Minibinder designs against a PadR family regulator

A tryptophan sat among the helices of the site on the target, a PadR family transcriptional regulator from Thermofilum pendens, with a phenylalanine and several arginines further along the chain. All structures and effects on binding described here were computed predictions, not measurements.

Target sequence: MLDISGEYRIEVFGPRGRIKRGLKLLILHLLRDGQLHVYGLIKSVEKITGLRPSPGAIYPALKTLEKAGLVEAQEVERGGRKVRFFRLTEGGARYLEEHREELEEALKAASCWRNFRELGGERLFRVVREVLESFPRLSEKQREEVRKAIAEFELRVLSILHGGERVS

Starting minibinder, 71 residues: SKKEQLIELLMEAQREASGGDEDDFWYTKEDLEKMSIDELMYVIFFFYYVFGDDDDDFLEVFYRVASILSQ

In the starting model, the binder's third helix lay across that tryptophan, Trp113, and target Phe125. A binder loop set Trp26 among the target's aliphatic side chains and brought Asp21 and Asp24 to target Lys24. Each design was made from the best one so far, called the reference, and compared with it.

The F62M+A66F variant was predicted to bind on par with the reference. In the binder's fourth helix, Phe66 settled against target Val128 and Leu132, where alanine had only grazed Leu132. Met62 gave up a faint contact with target Val128, and binder Lys2 lost its salt bridge to target Glu133. Gains and losses may have cancelled, and the mutations were not kept.

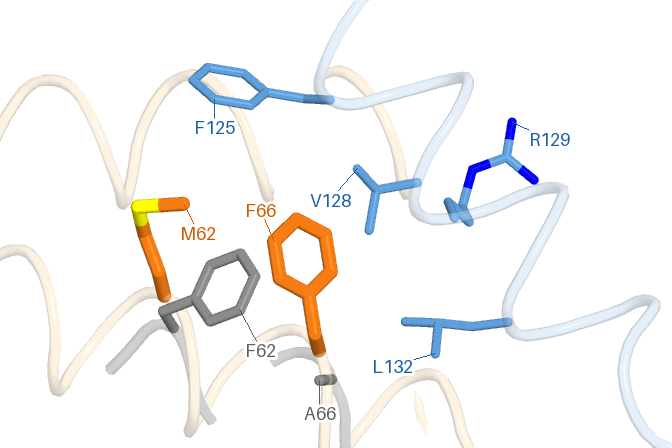
A66F and F62M near target Phe125, Val128, Arg129 and Leu132, with old side chains in gray, new ones in orange and target residues in blue. The close-ups each come from a single predicted structure, whose polar contacts are dashed; a bond that most other predictions lack is treated as absent in the text.

The I37K+S70T mutant looked like a wash in the prediction. Lys37, in the binder's third helix, formed a salt bridge with target Glu133 but also sat near the positive Arg129, which may have offset the attraction. Binder Thr70 met target Leu132 more fully than serine had. The reference stayed.

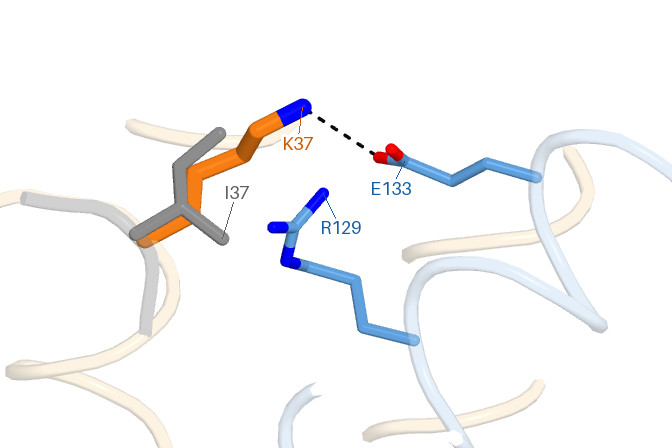
I37K beside target Arg129 and Glu133.

D24E+F45I+F46I was predicted to be severely detrimental to binding and was discarded. Binder Asp24 had hydrogen-bonded to the backbone of target Leu23 and Lys24 and paired with the lysine's charge. Binder Phe45 had covered target Trp113 and Phe125, and Phe46 had covered target Thr49, Leu51 and Trp113. The variant could not be placed reliably, so there were no new contacts to inspect. Two smaller, beta-branched isoleucines may have hollowed out the helix's aromatic face, though no mutation was isolated.

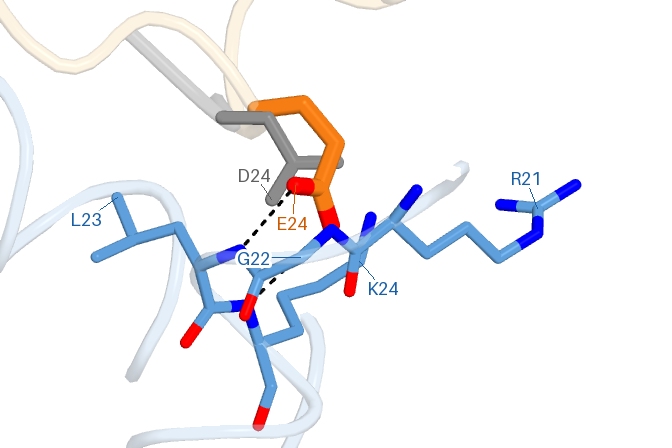
D24E with target Arg21, Gly22, Leu23 and Lys24.

W26Y+Y42I+G52N was a computed loss for binding and was dropped. Binder Tyr26 kept the backbone hydrogen bond to target Ser54 but no longer reached Leu26 or Thr49. Binder Ile42 lost target Leu51 and Trp113, including tyrosine's hydrogen bond to the latter, while Asn52 remained at the margin. Smaller side chains in two hydrophobic patches were a plausible cause.

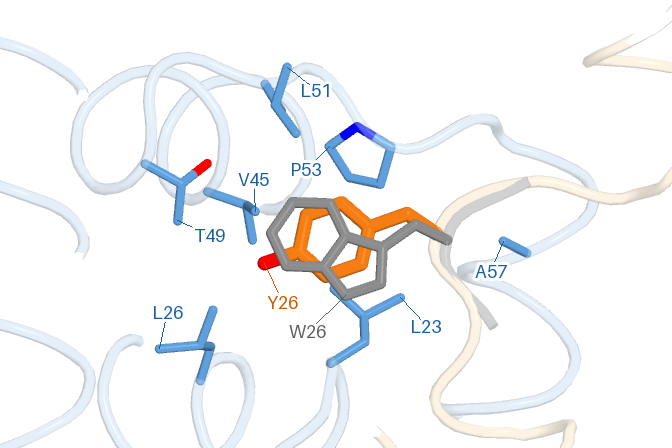
W26Y among target Leu23, Leu26, Val45, Thr49, Leu51 and Pro53.

Modelled binding by the D23S+I37M+D53K variant resembled that of the reference. Binder Ser23 preserved the hydrogen bond to target Thr64, added one to Lys24 and rested on Pro60. Binder Lys53 drew closer to target Gly17 and Arg18, and Met37 only brushed target Glu133. These additions brought no evident advantage and were not carried forward.

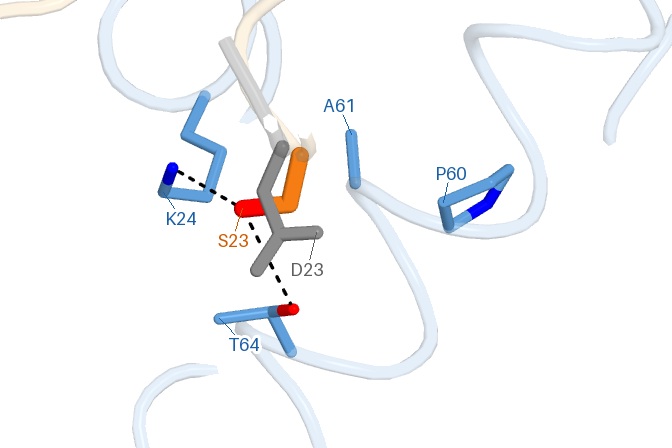
D23S with target Lys24, Pro60, Ala61 and Thr64.

S18Q+D38H made for a looser binder in the prediction. Binder Asp38 had formed a salt bridge with target Arg129, whereas His38 retained only the contact with target Arg126. Binder Met41 also came away from Arg129. Position 18 skimmed target Lys20 either way, so removing an acid beside two arginines seemed the likelier cause. The reference was unchanged.

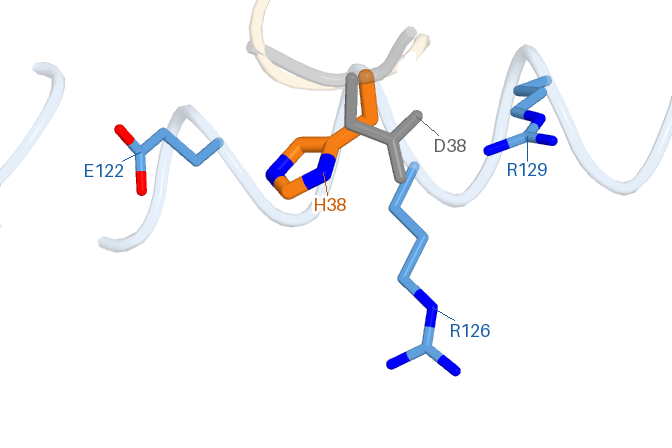
D38H near target Glu122, Arg126 and Arg129.

The A17K+G19L variant was expected to bind about as well as the reference, which stayed. In the binder's first helix, Lys17 lost the backbone hydrogen bond that alanine had made with target Arg21. In the adjoining loop, Leu19 leaned on target Lys20, which glycine had hardly reached, perhaps making an even trade.

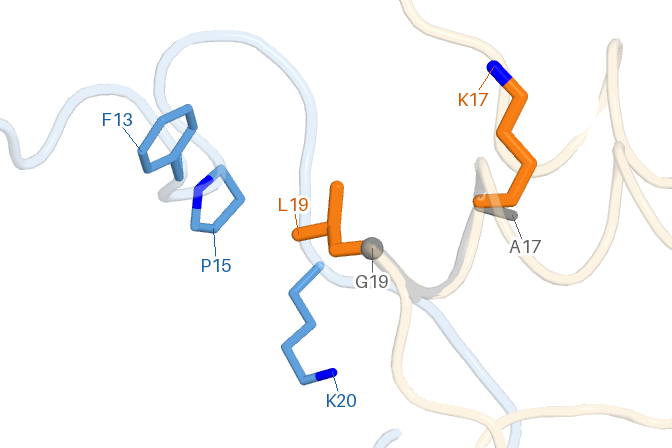
A17K and G19L near target Phe13, Pro15 and Lys20.

The Y63R+S70V mutant looked, as modelled, no different in binding and was set aside. Binder position 63 had no lasting contact with the target before or after. Val70 improved on serine's reach to target Leu132, as threonine had earlier, again without a discernible benefit.

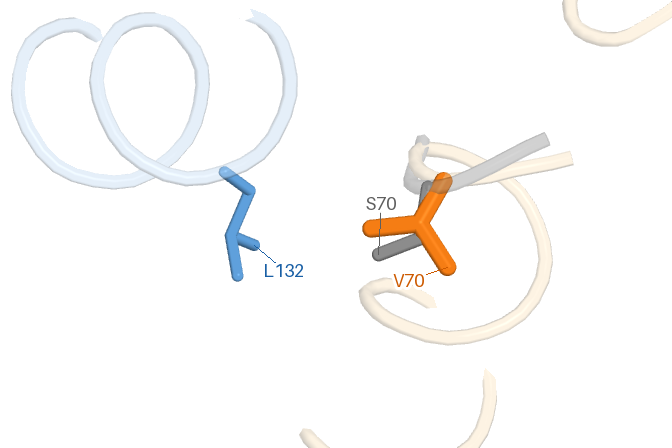
S70V beside target Leu132.

Y42W+Y49F was predicted to be beneficial for binding and became the reference. Binder Trp42 gave up target Leu51 and the hydrogen bond to Trp113, but stayed against Trp113, Arg117, Glu122 and Phe125 and extended to Phe116 and Gly121. A glycine leaves room on a helix surface, which the broad indole ring may have filled. Binder Phe49, lacking the hydroxyl, kept target Ala109 and Trp113 and added Cys112. Tyr49 had also reached Cys112 in designs that did not improve, which pointed toward Trp42 without isolating it.

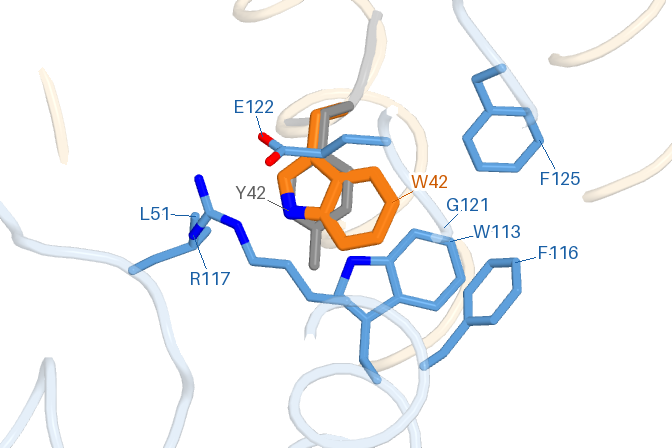
Y42W with target Leu51, Trp113, Phe116, Arg117, Gly121, Glu122 and Phe125.

F25W+F62R was a predicted loss against the new reference and was not kept. Binder residue 25 made only glancing contact with target Leu23 and Ala57 with either ring. Binder Phe62 had by now been resting on target Val128, a contact arginine lost, and binder Phe58 left target Trp113. Since methionine had been tolerated at 62, a charge beside this hydrophobic cluster may have mattered more than the missing ring.

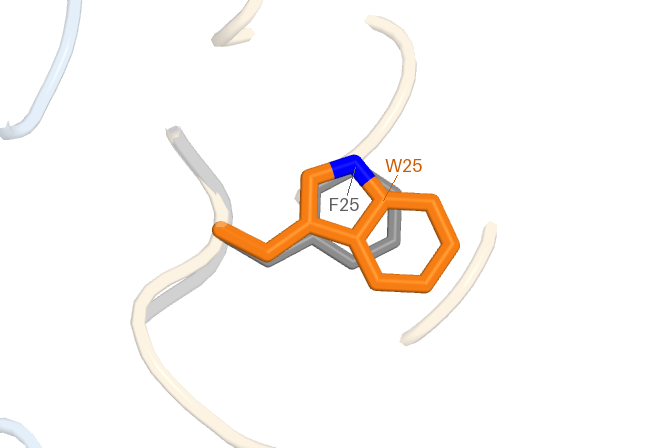
F25W, with no target residue near enough to be drawn.

Computed binding by the V43N+D53R+L69W variant trailed that of the reference, which stood. Binder Arg53 lost aspartate's salt bridge to target Arg21 and put positive charge beside an arginine-rich loop. Asn43 still met target Leu51, but with a polar amide. Trp69 added target Glu133 to its contacts, while binder Lys2 lost its bridge to that residue and binder Tyr27 let go of target Arg52. Any of the three mutations could have contributed.

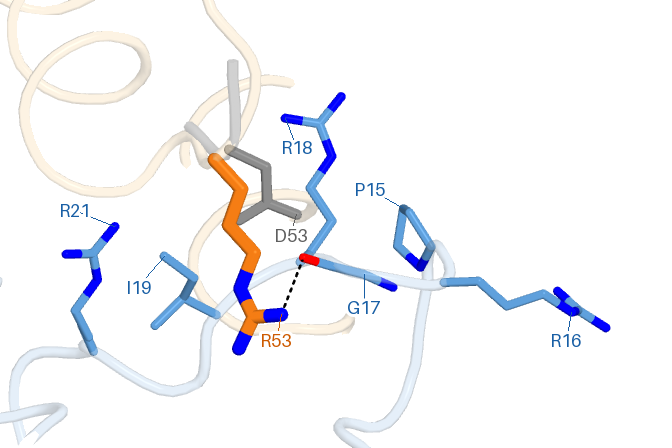
D53R beside the target loop containing Arg16, Arg18 and Arg21.

E16K+W42Y+L69F was predicted to loosen binding and was dropped. Back as tyrosine, binder residue 42 regained target Leu51 and the Trp113 hydrogen bond but lost Phe116, Gly121 and Phe125. Binder Lys16 made no stable contact, Phe69 added target Glu133, and Asp38 lay less closely against target Arg129. The result fitted a preference for tryptophan at 42, although the other mutations could have shared the cost.

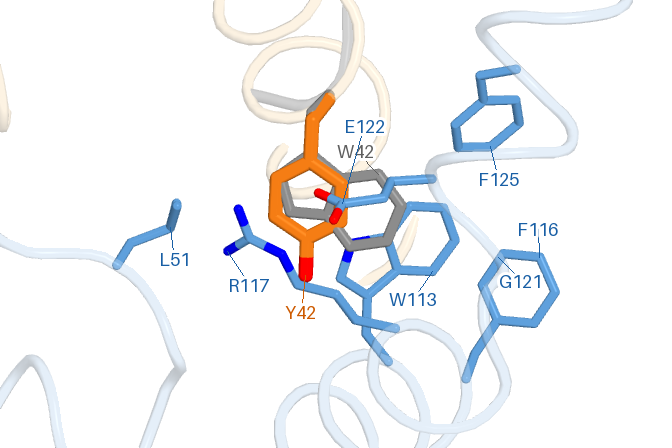
W42Y among target Leu51, Trp113, Phe116, Gly121 and Phe125.

The D23Y+F25I variant was expected to match the reference in binding. Binder Tyr23 lost the hydrogen bond to target Thr64 and only skimmed that helix, while Ile25 stayed as peripheral as phenylalanine. Binder Asp24 also lost its salt bridge to target Lys24. The contacts did not explain why these losses were tolerated. Neither mutation was retained.

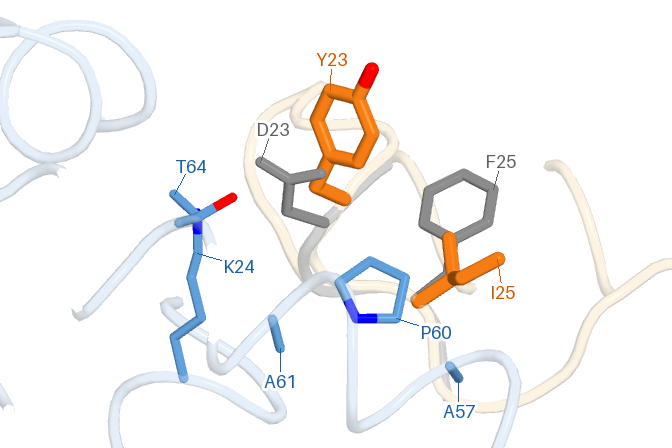
D23Y and F25I near target Lys24, Ala57, Pro60, Ala61 and Thr64.

The W26F+T28Q+G52Q mutant looked like a draw in the calculation, leaving the reference in place. Binder Phe26 kept all of tryptophan's partners except target Thr49, and both glutamines stayed at the fringe. Unlike the earlier tyrosine, phenylalanine still reached target Leu26, suggesting that a ring without a hydroxyl suited this largely nonpolar patch.

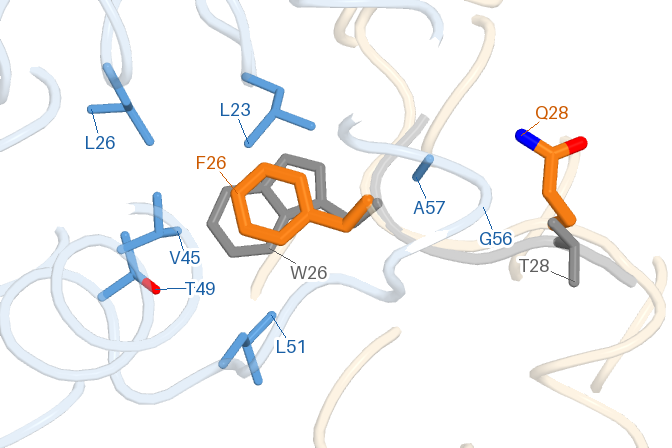
W26F and T28Q with target Leu23, Leu26, Val45, Thr49, Leu51, Gly56 and Ala57.

D24E+F58L was predicted to be neutral for binding and was not adopted. Binder Glu24 preserved the hydrogen bonds to the backbone of target Leu23 and Lys24, along with the salt bridge. Leu58 lost contact with target Trp113, and binder Asp23 gained a bridge to target Lys24. Glutamate's fit here suggested that the earlier collapse of D24E+F45I+F46I had owed more to the isoleucines.

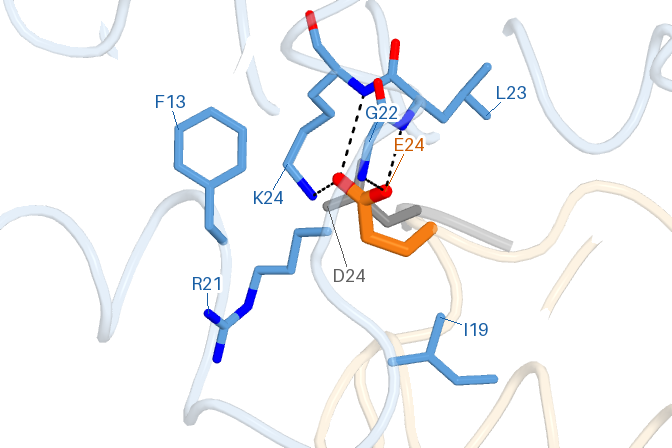
D24E near target Phe13, Ile19, Arg21, Gly22, Leu23 and Lys24.

E16Y+G19N+I37K was a computed gain for binding and became the reference. Binder Asn19 hydrogen-bonded to the backbone of target Val12, where glycine had made no consistent contact. Lys37 again bridged to target Glu133 and this time also lay along Arg129, despite their like charges. Tyr16 only grazed target Lys20, and binder Leu69 picked up target Glu133. I37K had been neutral alongside S70T, so the asparagine's amide was an appealing explanation, but the mutations may have acted together.

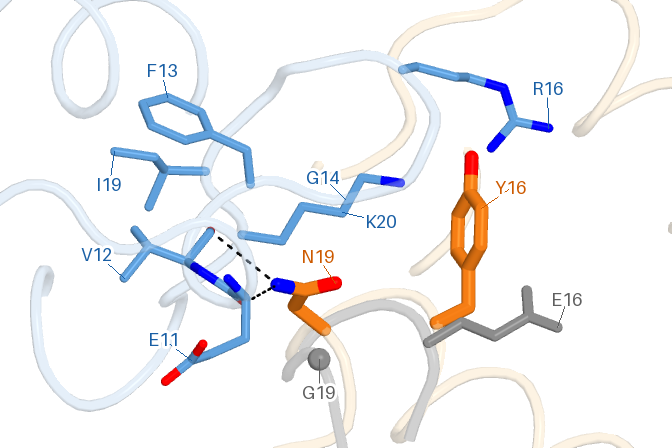
G19N and E16Y near target Glu11, Val12, Phe13, Ile19 and Lys20.

Predicted binding by the S18D+D23S+G52L variant fell behind that of the reference, and it was discarded. Binder Gly52 had hydrogen-bonded through its backbone to target Arg18, and Leu52 lost that bond. Asp18 lightly touched the target around Lys20 and Arg21, while Ser23 repeated its earlier, tolerated contacts. Glutamine at 52 had also lacked the bond without penalty, though in an earlier reference, so the cause remained unclear.

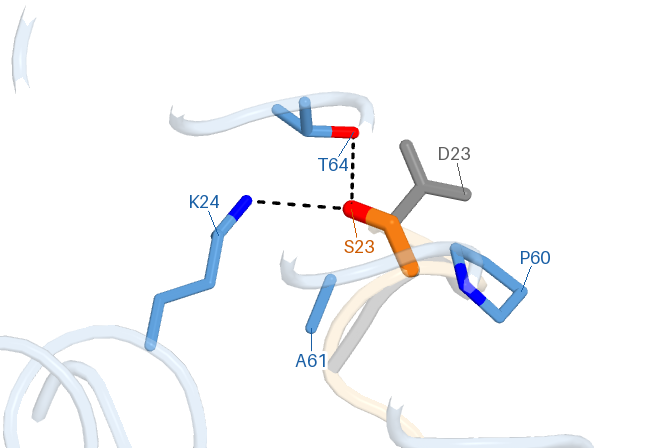
D23S beside target Lys24, Pro60, Ala61 and Thr64.

The best design overall carried E16Y+G19N+I37K+Y42W+Y49F. It was predicted to bind better than the start, and its interface was modelled with confidence.

Final sequence: SKKEQLIELLMEAQRYASNGDEDDFWYTKEDLEKMSKDELMWVIFFFYFVFGDDDDDFLEVFYRVASILSQ

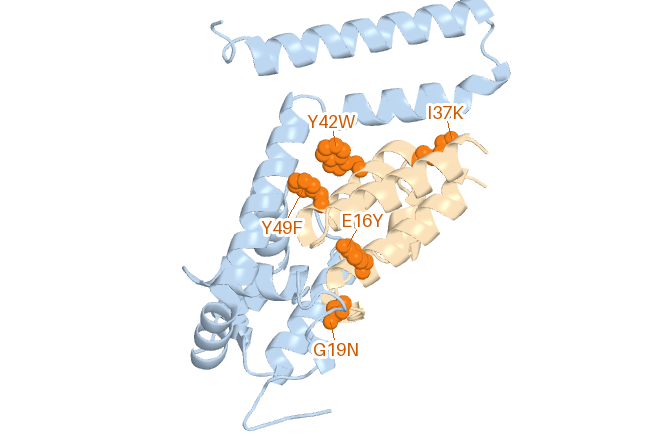
The final complex, with the target in pale blue, the binder in pale orange and side chains that differ from the start as orange spheres.

Taken together, the predictions favored an aromatic face on the binder's third helix against the target surface around Trp113 and Phe125, with tryptophan at 42 and phenylalanine at 45, 46 and 49. In the binder's loop they favored tryptophan or phenylalanine at 26 for the patch around target Leu23, and an acid of either length at 24 for target Lys24 and its backbone. The preferred polar contacts paired binder Asp38 with target Arg129 and, as part of one combined gain, binder Asn19 with target Val12 and binder Lys37 with target Glu133.

Binder position 23 tolerated varied side chains, and extra bulk at 66 or 70 brought no predicted benefit. The changes to avoid, all inferred from combined mutations, were smaller aliphatic residues at 42, 45 and 46, loss of the acid at 38 or 53 beside the target's arginines, and possibly polar residues at 43 and 62 or aromatic ones in place of Leu69.